The target was the bacterial probable endolytic peptidoglycan transglycosylase RlpA.

Target sequence: MPQNQSAQQGASTKPEQPGTVLRGKASYYGDEFHGRKTANGEIYDRSKISAAHKTLPFGTIVRVRNLNNNKEIIVRINDRGPFVAGRVIDLSYAAARELDMLRDGVVDVEVTVLE

Starting nanobody, numbered sequentially along the chain: QVQLVESGGGLVQAGGSLRLSCAVSGRISSNYALGWFRQAPGKEREFVATINASNGDILYADSVKGRFTISRDTAKNMVFLQMNSLKIEDTALYYCAVLVYLRSGGGSLKPIEQYWGQGTQVTVSS

Backbone model:
Amino acid sequence: MPQNQSAQQGASTKPEQPGTVLRGKASYYGDEFHGRKTANGEIYDRSKISAAHKTLPFGTIVRVRNLNNNKEIIVRINDRGPFVAGRVIDLSYAAARELDMLRDGVVDVEVTVLE
Amino acid sequence: QVQLVESGGGLVQAGGSLRLSCAVSGRISSNYALGWFRQAPGKEREFVATINASNGDILYADSVKGRFTISRDTAKNMVFLQMNSLKIEDTALYYCAVLVYLRSGGGSLKPIEQYWGQGTQVTVSS
């Protein structure tokens, strides 16, 4: 049975408390995903700030800090994944551009749950 | 066409064990991972475990780490989930999945295609 239930709650796991800090690698969506539906039913738009996480509830607001340059951005979780060891978050193209990580592709990040 | 058939679910007492199996048929010509997801009534389907078919890397959800073990039998094209120390909150419909990847210019490992079984019910009683 496909997981796509647009009316479902964004949390099937316990939400993290504000202030929780997660670390790992981040990357960003390739252009082939533009216009596709995200896991919460929204349409991925490469020009908008958004992100994917394995378990944080949809709608969670996090701060992502690129540990290479200390740039930060605030993003909202609207998608699921990455389901790969060592990866903590996938960013929209726009979010990755703001973090100055497009050339690097994959960077170490710190993710702080804000709300 | 890729097809997945789960089995091994059932009723088990808290603290007990179950082993889920998933038979995978059909041809997958790209990089892919095999995984288990679960869905309790009224909740979003949640990630449980994945194993990368190319390099064997394994990832678990924090809620099951140390209690569940994913494994595969490549010759029989099967994936397994050994579930030990089961808790009432593990009660869910468990789905086997194939996550198909292509390499992305952004470094993302977001799957381009996902194939799902119909699920096998696991019910944990006190």

All structures and outcomes described here were computed predictions, not laboratory measurements.

## Round 1

Gly106Leu/Lys110Trp altered the binder's CDR3 loop. Gly106 had shared a backbone hydrogen bond with target Tyr28, while Lys110 had lain against target Tyr29 and Phe33 and formed a salt bridge with Asp79. The modelled interaction became much weaker, with no reliable placement of the binder. Lost charge pairing or added bulk could have been responsible.

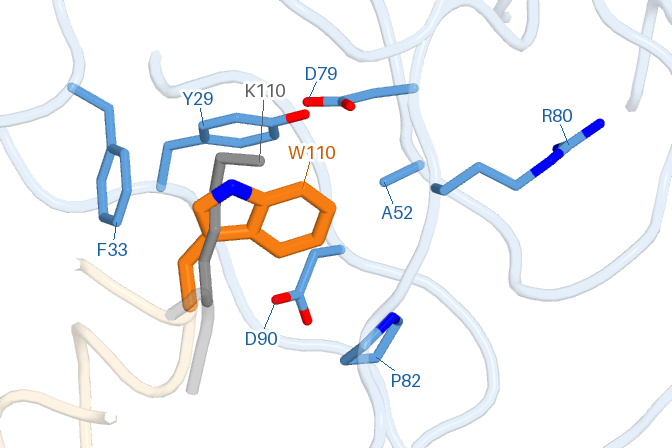
Lys110Trp beside target Tyr29, Phe33 and Asp79, with the old side chain gray, the new one orange and target residues blue. These views use one predicted model apiece and draw its polar contacts as dashes; a bond that most other predictions lack is treated as absent in the text.

## Round 2

Leu59Gln/Gly106Tyr again replaced the glycine bonded to target Tyr28, along with a CDR2 leucine that touched target Lys54, Phe83 and Val84. A much weaker modelled interaction followed. The complex was too uncertain to implicate either swap.

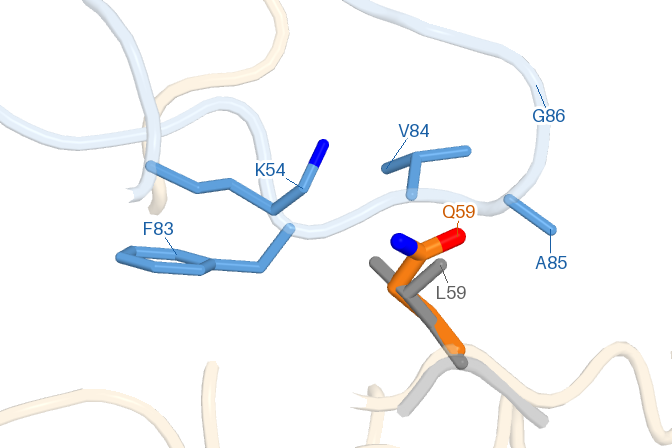
Leu59Gln beside target Lys54, Phe83 and Val84.

## Round 3

Leu109Trp enlarged a CDR3 residue resting against target Val84 and Arg87. This weakened the modelled interaction. No dependable geometry emerged, but the indole ring may have been too large for the space.

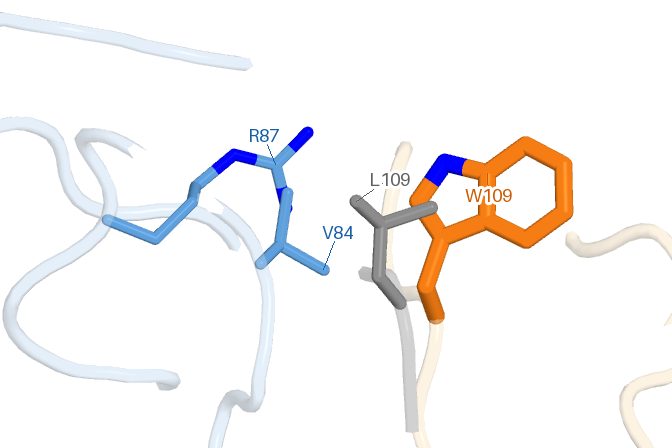
Leu109Trp near target Val84 and Arg87.

## Round 4

Ser104Tyr/Ser108Phe made two CDR3 serines aromatic. Ser104 had only grazed target Gly30 and Glu32, whereas Ser108 had hydrogen-bonded to target Asp90. The modelled interaction weakened sharply, leaving the new contacts undefined. Crowding by either ring was a plausible cause.

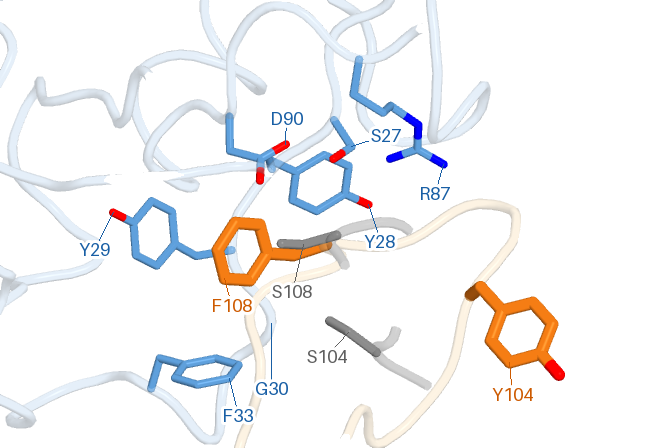
Ser104Tyr/Ser108Phe with target Tyr29, Gly30 and Asp90.

## Round 5

Leu59Ile moved the branch point of the side chain facing target Lys54, Phe83 and Val84. The strength of the modelled interaction was essentially unchanged, and the swap was not kept. Isoleucine retained those partners and reached target Ala85, while binder Thr50 lost its hydrogen bond to the target Phe83 backbone. Gain and loss may have cancelled.

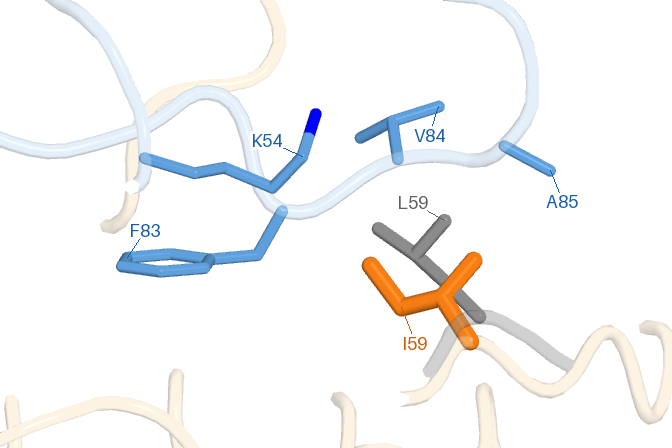
Leu59Ile among target Lys54, Phe83, Val84 and Ala85.

## Round 6

Thr50Pro/Leu109Ile replaced the CDR2 threonine bonded to the target Phe83 backbone and the leucine against target Val84 and Arg87. The modelled interaction held about level, so the parent sequence stayed. Proline, lacking a hydroxyl, merely brushed Phe83, while isoleucine kept both neighbours and added target Pro82. Binder Trp116 also met target Pro2, and binder Ile112 stopped packing against target Arg36. The threonine's bond appeared dispensable in this setting.

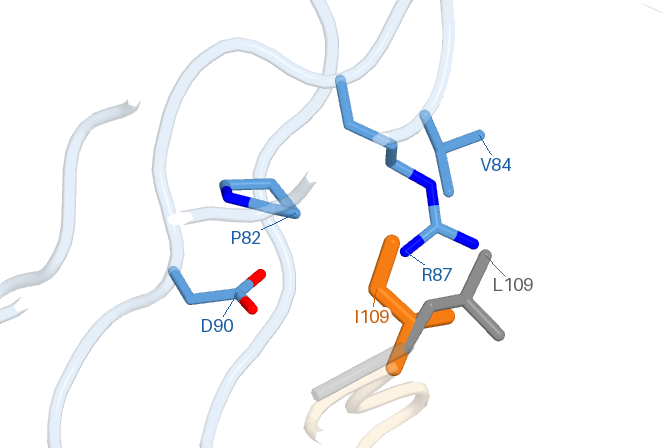
Leu109Ile with target Pro82, Val84 and Arg87.

## Round 7

Ser104Gly/Gly107Glu changed the serine skirting target Gly30 and Glu32 and a CDR3 glycine whose backbone bonded to target Arg87. The modelled interaction was far weaker, without a trustworthy binding arrangement. Glycine permits unusual backbone angles, so moving it within the loop may have disturbed the loop's shape.

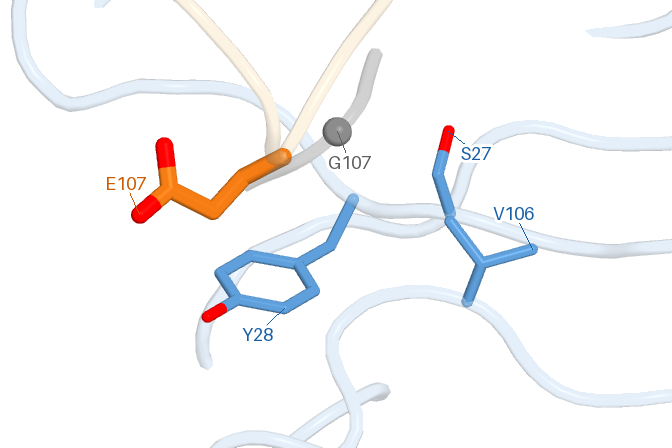
Gly107Glu near target Ser27 and Tyr28.

## Round 8

Ser108Tyr/Leu109Thr exchanged the serine bonded to target Asp90 and the leucine touching target Val84 and Arg87. Together the swaps gave a weaker modelled interaction. The binder's position was uncertain, although tyrosine may have been too bulky for the serine's place.

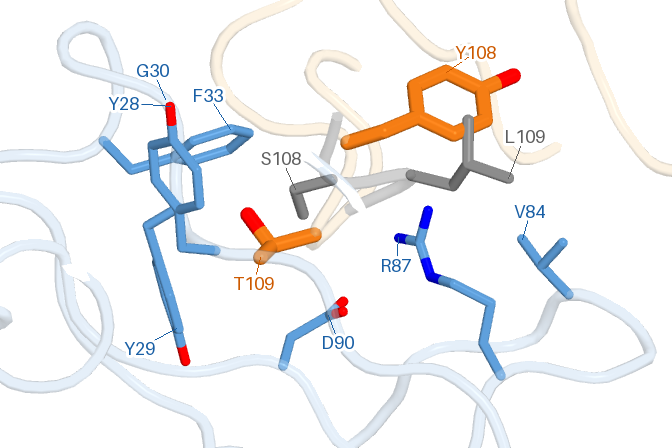
Ser108Tyr/Leu109Thr beside target Val84, Arg87 and Asp90.

## Round 9

Gly106Phe/Leu109Gly added a ring where the backbone had bonded to target Tyr28 and removed the side chain lying on target Val84 and Arg87. The modelled interaction grew stronger, and this became the parent sequence.

Phe106 made only glancing contact with Arg87. The Gly109 backbone now hydrogen-bonded to target Asp90, while binder Ser108 lost its bond there. Glycine may have let the loop settle differently and accommodate bulk at position 106, which had fared poorly in pairs that retained Leu109. Neither swap was tested alone.

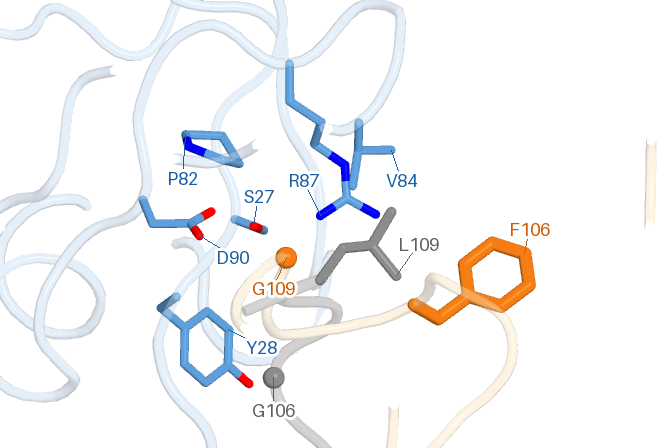
Gly106Phe/Leu109Gly with target Tyr28, Val84, Arg87 and Asp90.

## Round 10

Leu102Gly/Pro111Ile removed a CDR3 leucine that leaned on target Glu32 and a proline at the fringe of target Phe33. Against the new parent sequence, the modelled interaction was much weaker. No convincing complex formed, perhaps because both swaps loosened the loop.

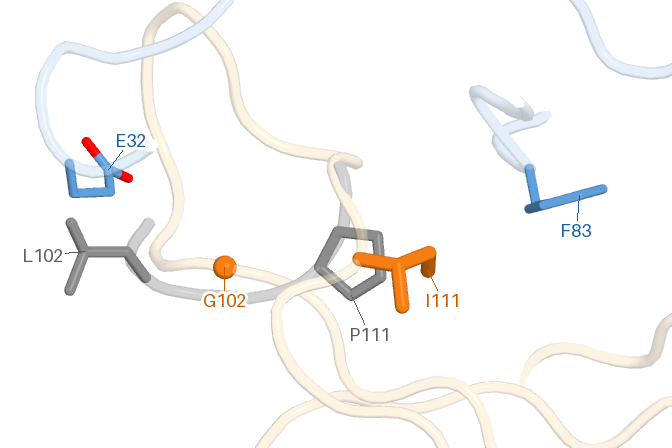
Leu102Gly/Pro111Ile with target Glu32 and Phe83.

## Round 11

Leu99Phe/Leu102Gly replaced CDR3 leucines that contacted target Phe83 and Glu32, respectively. The modelled interaction weakened greatly, and its geometry was unresolved. Sharing Leu102Gly with the previous round cast suspicion on that swap without isolating it.

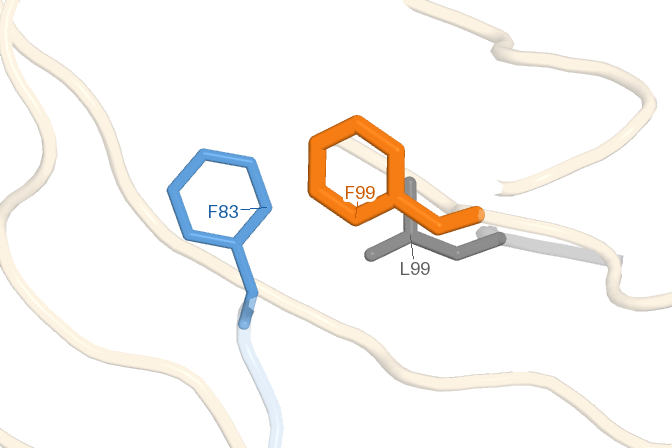
Leu99Phe beside target Phe83.

## Round 12

Leu59Glu put a negative charge in CDR2, where the parent's leucine now touched target Phe83, Val84 and Ala85. The result was a stronger modelled interaction, and the swap joined the parent sequence.

The binder shifted, and Glu59 lay along target Lys54, Val84 and Ala85, forming a salt bridge with Lys54 and a hydrogen bond to the target Gly86 backbone. Glutamate probably suited this mixed surface because its methylene groups preserved packing while its carboxylate reached polar partners that leucine and isoleucine could not satisfy.

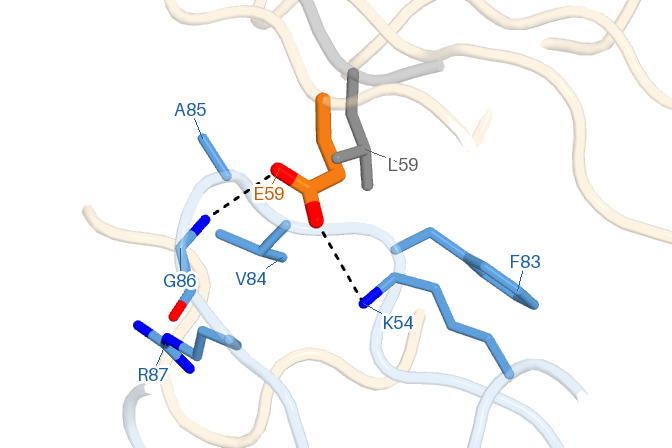
Leu59Glu among target Lys54, Val84, Ala85 and Gly86.

## Round 13

Leu102His/Arg103Leu changed two CDR3 partners of target Glu32, the first held by packing and the second by a salt bridge. The modelled interaction became far weaker. His102 still met Glu32, but Leu103 found no lasting partner.

As the binder moved, its Gly107 and Gly109 backbones bonded to target Ser27, and its Ile112 reached Glu32. However, binder Glu59 and Phe106 left target Val84, and Glu59 lost its bond to target Gly86. Losing the salt bridge may thus have unsettled distant contacts too.

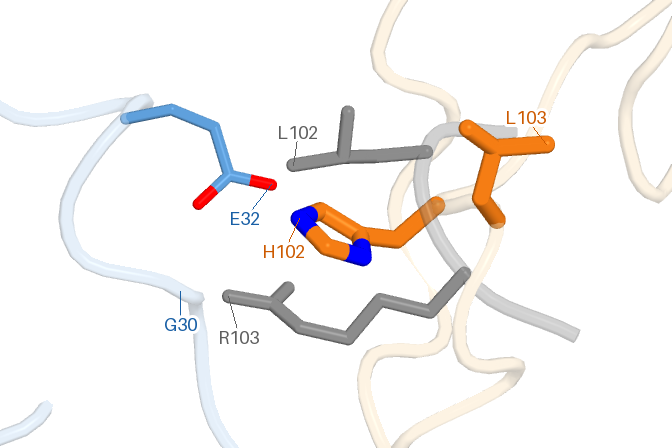
Leu102His/Arg103Leu near target Gly30 and Glu32.

## Round 14

Glu59Gly/Leu99Val removed the side chain engaging target Lys54, Val84, Ala85 and Gly86, and shortened the leucine against target Phe83. This left the modelled interaction much weaker and the binder's orientation in doubt. Either truncation could have cost useful contacts.

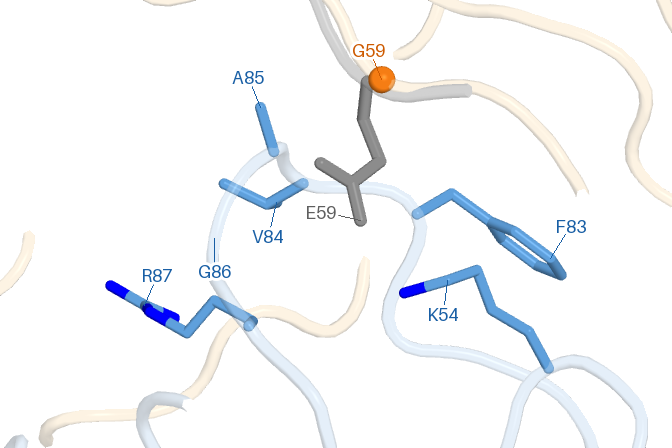
Glu59Gly with target Lys54, Val84, Ala85 and Gly86.

## Round 15

Gly109Phe placed a ring where glycine now lightly skimmed target Ser27, Pro82, Phe83, Val84, Arg87 and Asp90. The single swap weakened the modelled interaction severely. New contacts could not be assigned, but together with Leu109Trp it suggested too little room for an aromatic group.

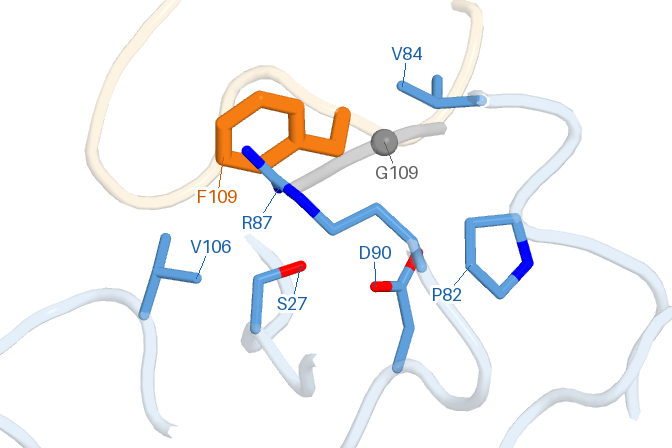
Gly109Phe amid target Ser27, Pro82, Val84, Arg87 and Asp90.

## Round 16

Leu102Phe/Gly109Tyr enlarged both the leucine on target Glu32 and that same closely surrounded glycine. The modelled interaction was again far weaker, with no credible docking. Crowding at position 109 fitted the result, though Phe102 could also have contributed.

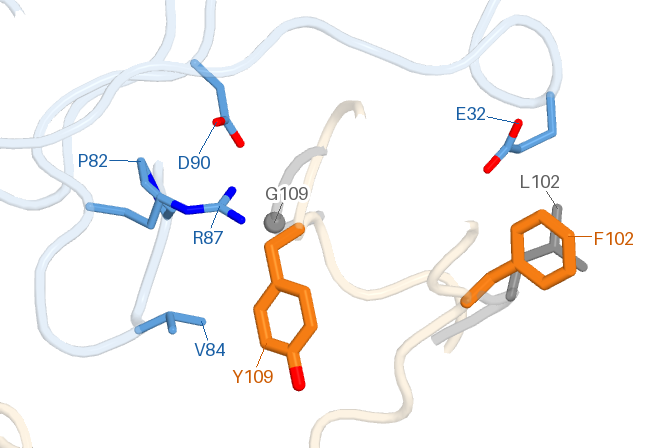
Leu102Phe/Gly109Tyr with target Glu32, Val84, Arg87 and Asp90.

## Round 17

Ser108Glu replaced a serine that now rested on target Tyr29 and bonded through its backbone to target Ser27. The modelled interaction came out much weaker. Glu108 touched target Phe33 but sat close to target Glu32, suggesting repulsion between the carboxylates. New contacts from binder Lys43 to target Ala11 and from the binder Gly107 backbone to Ser27 evidently did not compensate.

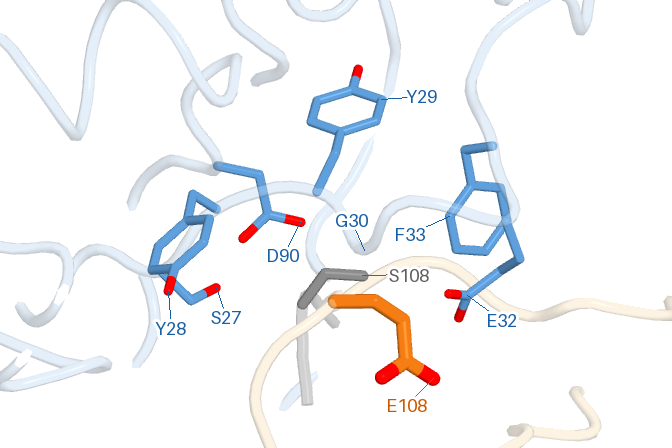
Ser108Glu beside target Ser27, Tyr29, Glu32 and Phe33.

## What the predictions favored

The best design carried Leu59Glu/Gly106Phe/Leu109Gly. Its modelled interaction was much stronger than the starting nanobody's, and its interface was predicted with moderate confidence.

Final sequence: QVQLVESGGGLVQAGGSLRLSCAVSGRISSNYALGWFRQAPGKEREFVATINASNGDIEYADSVKGRFTISRDTAKNMVFLQMNSLKIEDTALYYCAVLVYLRSGFGSGKPIEQYWGQGTQVTVSS

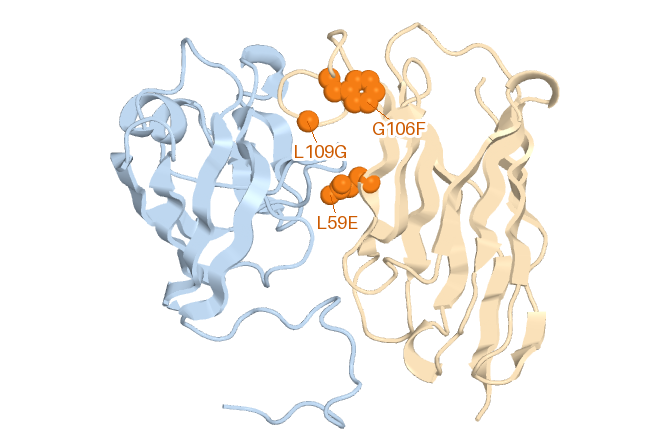
The final complex, with the target pale blue, the binder pale orange and side chains differing from the start as orange spheres.

The predictions favored hydrophobic cover for target Phe83, supplied by binder Phe37, Phe47 and Leu99, and for target Val84, supplied by binder Tyr101 and Phe106. Binder Lys110 and Ile112 covered target Phe33. Complementary charges accompanied this packing: binder Glu44, Glu59, Arg103 and Lys110 paired with target Arg80, Lys54, Glu32 and Asp79, respectively. Of these, only Glu59 was supported by an isolated swap.

Within CDR3, the preferred pattern was leucine at 102 and small residues around Phe106, with glycine at 109 and the backbones of Gly105, Gly107 and Ser108 bonding to target Arg87 or Ser27. The clearest things to avoid were an aromatic side chain at 109 and an acidic one at 108. Paired swaps also argued, less directly, against rings at 108 and against replacing Leu99, Leu102, Arg103, Gly107 or Lys110.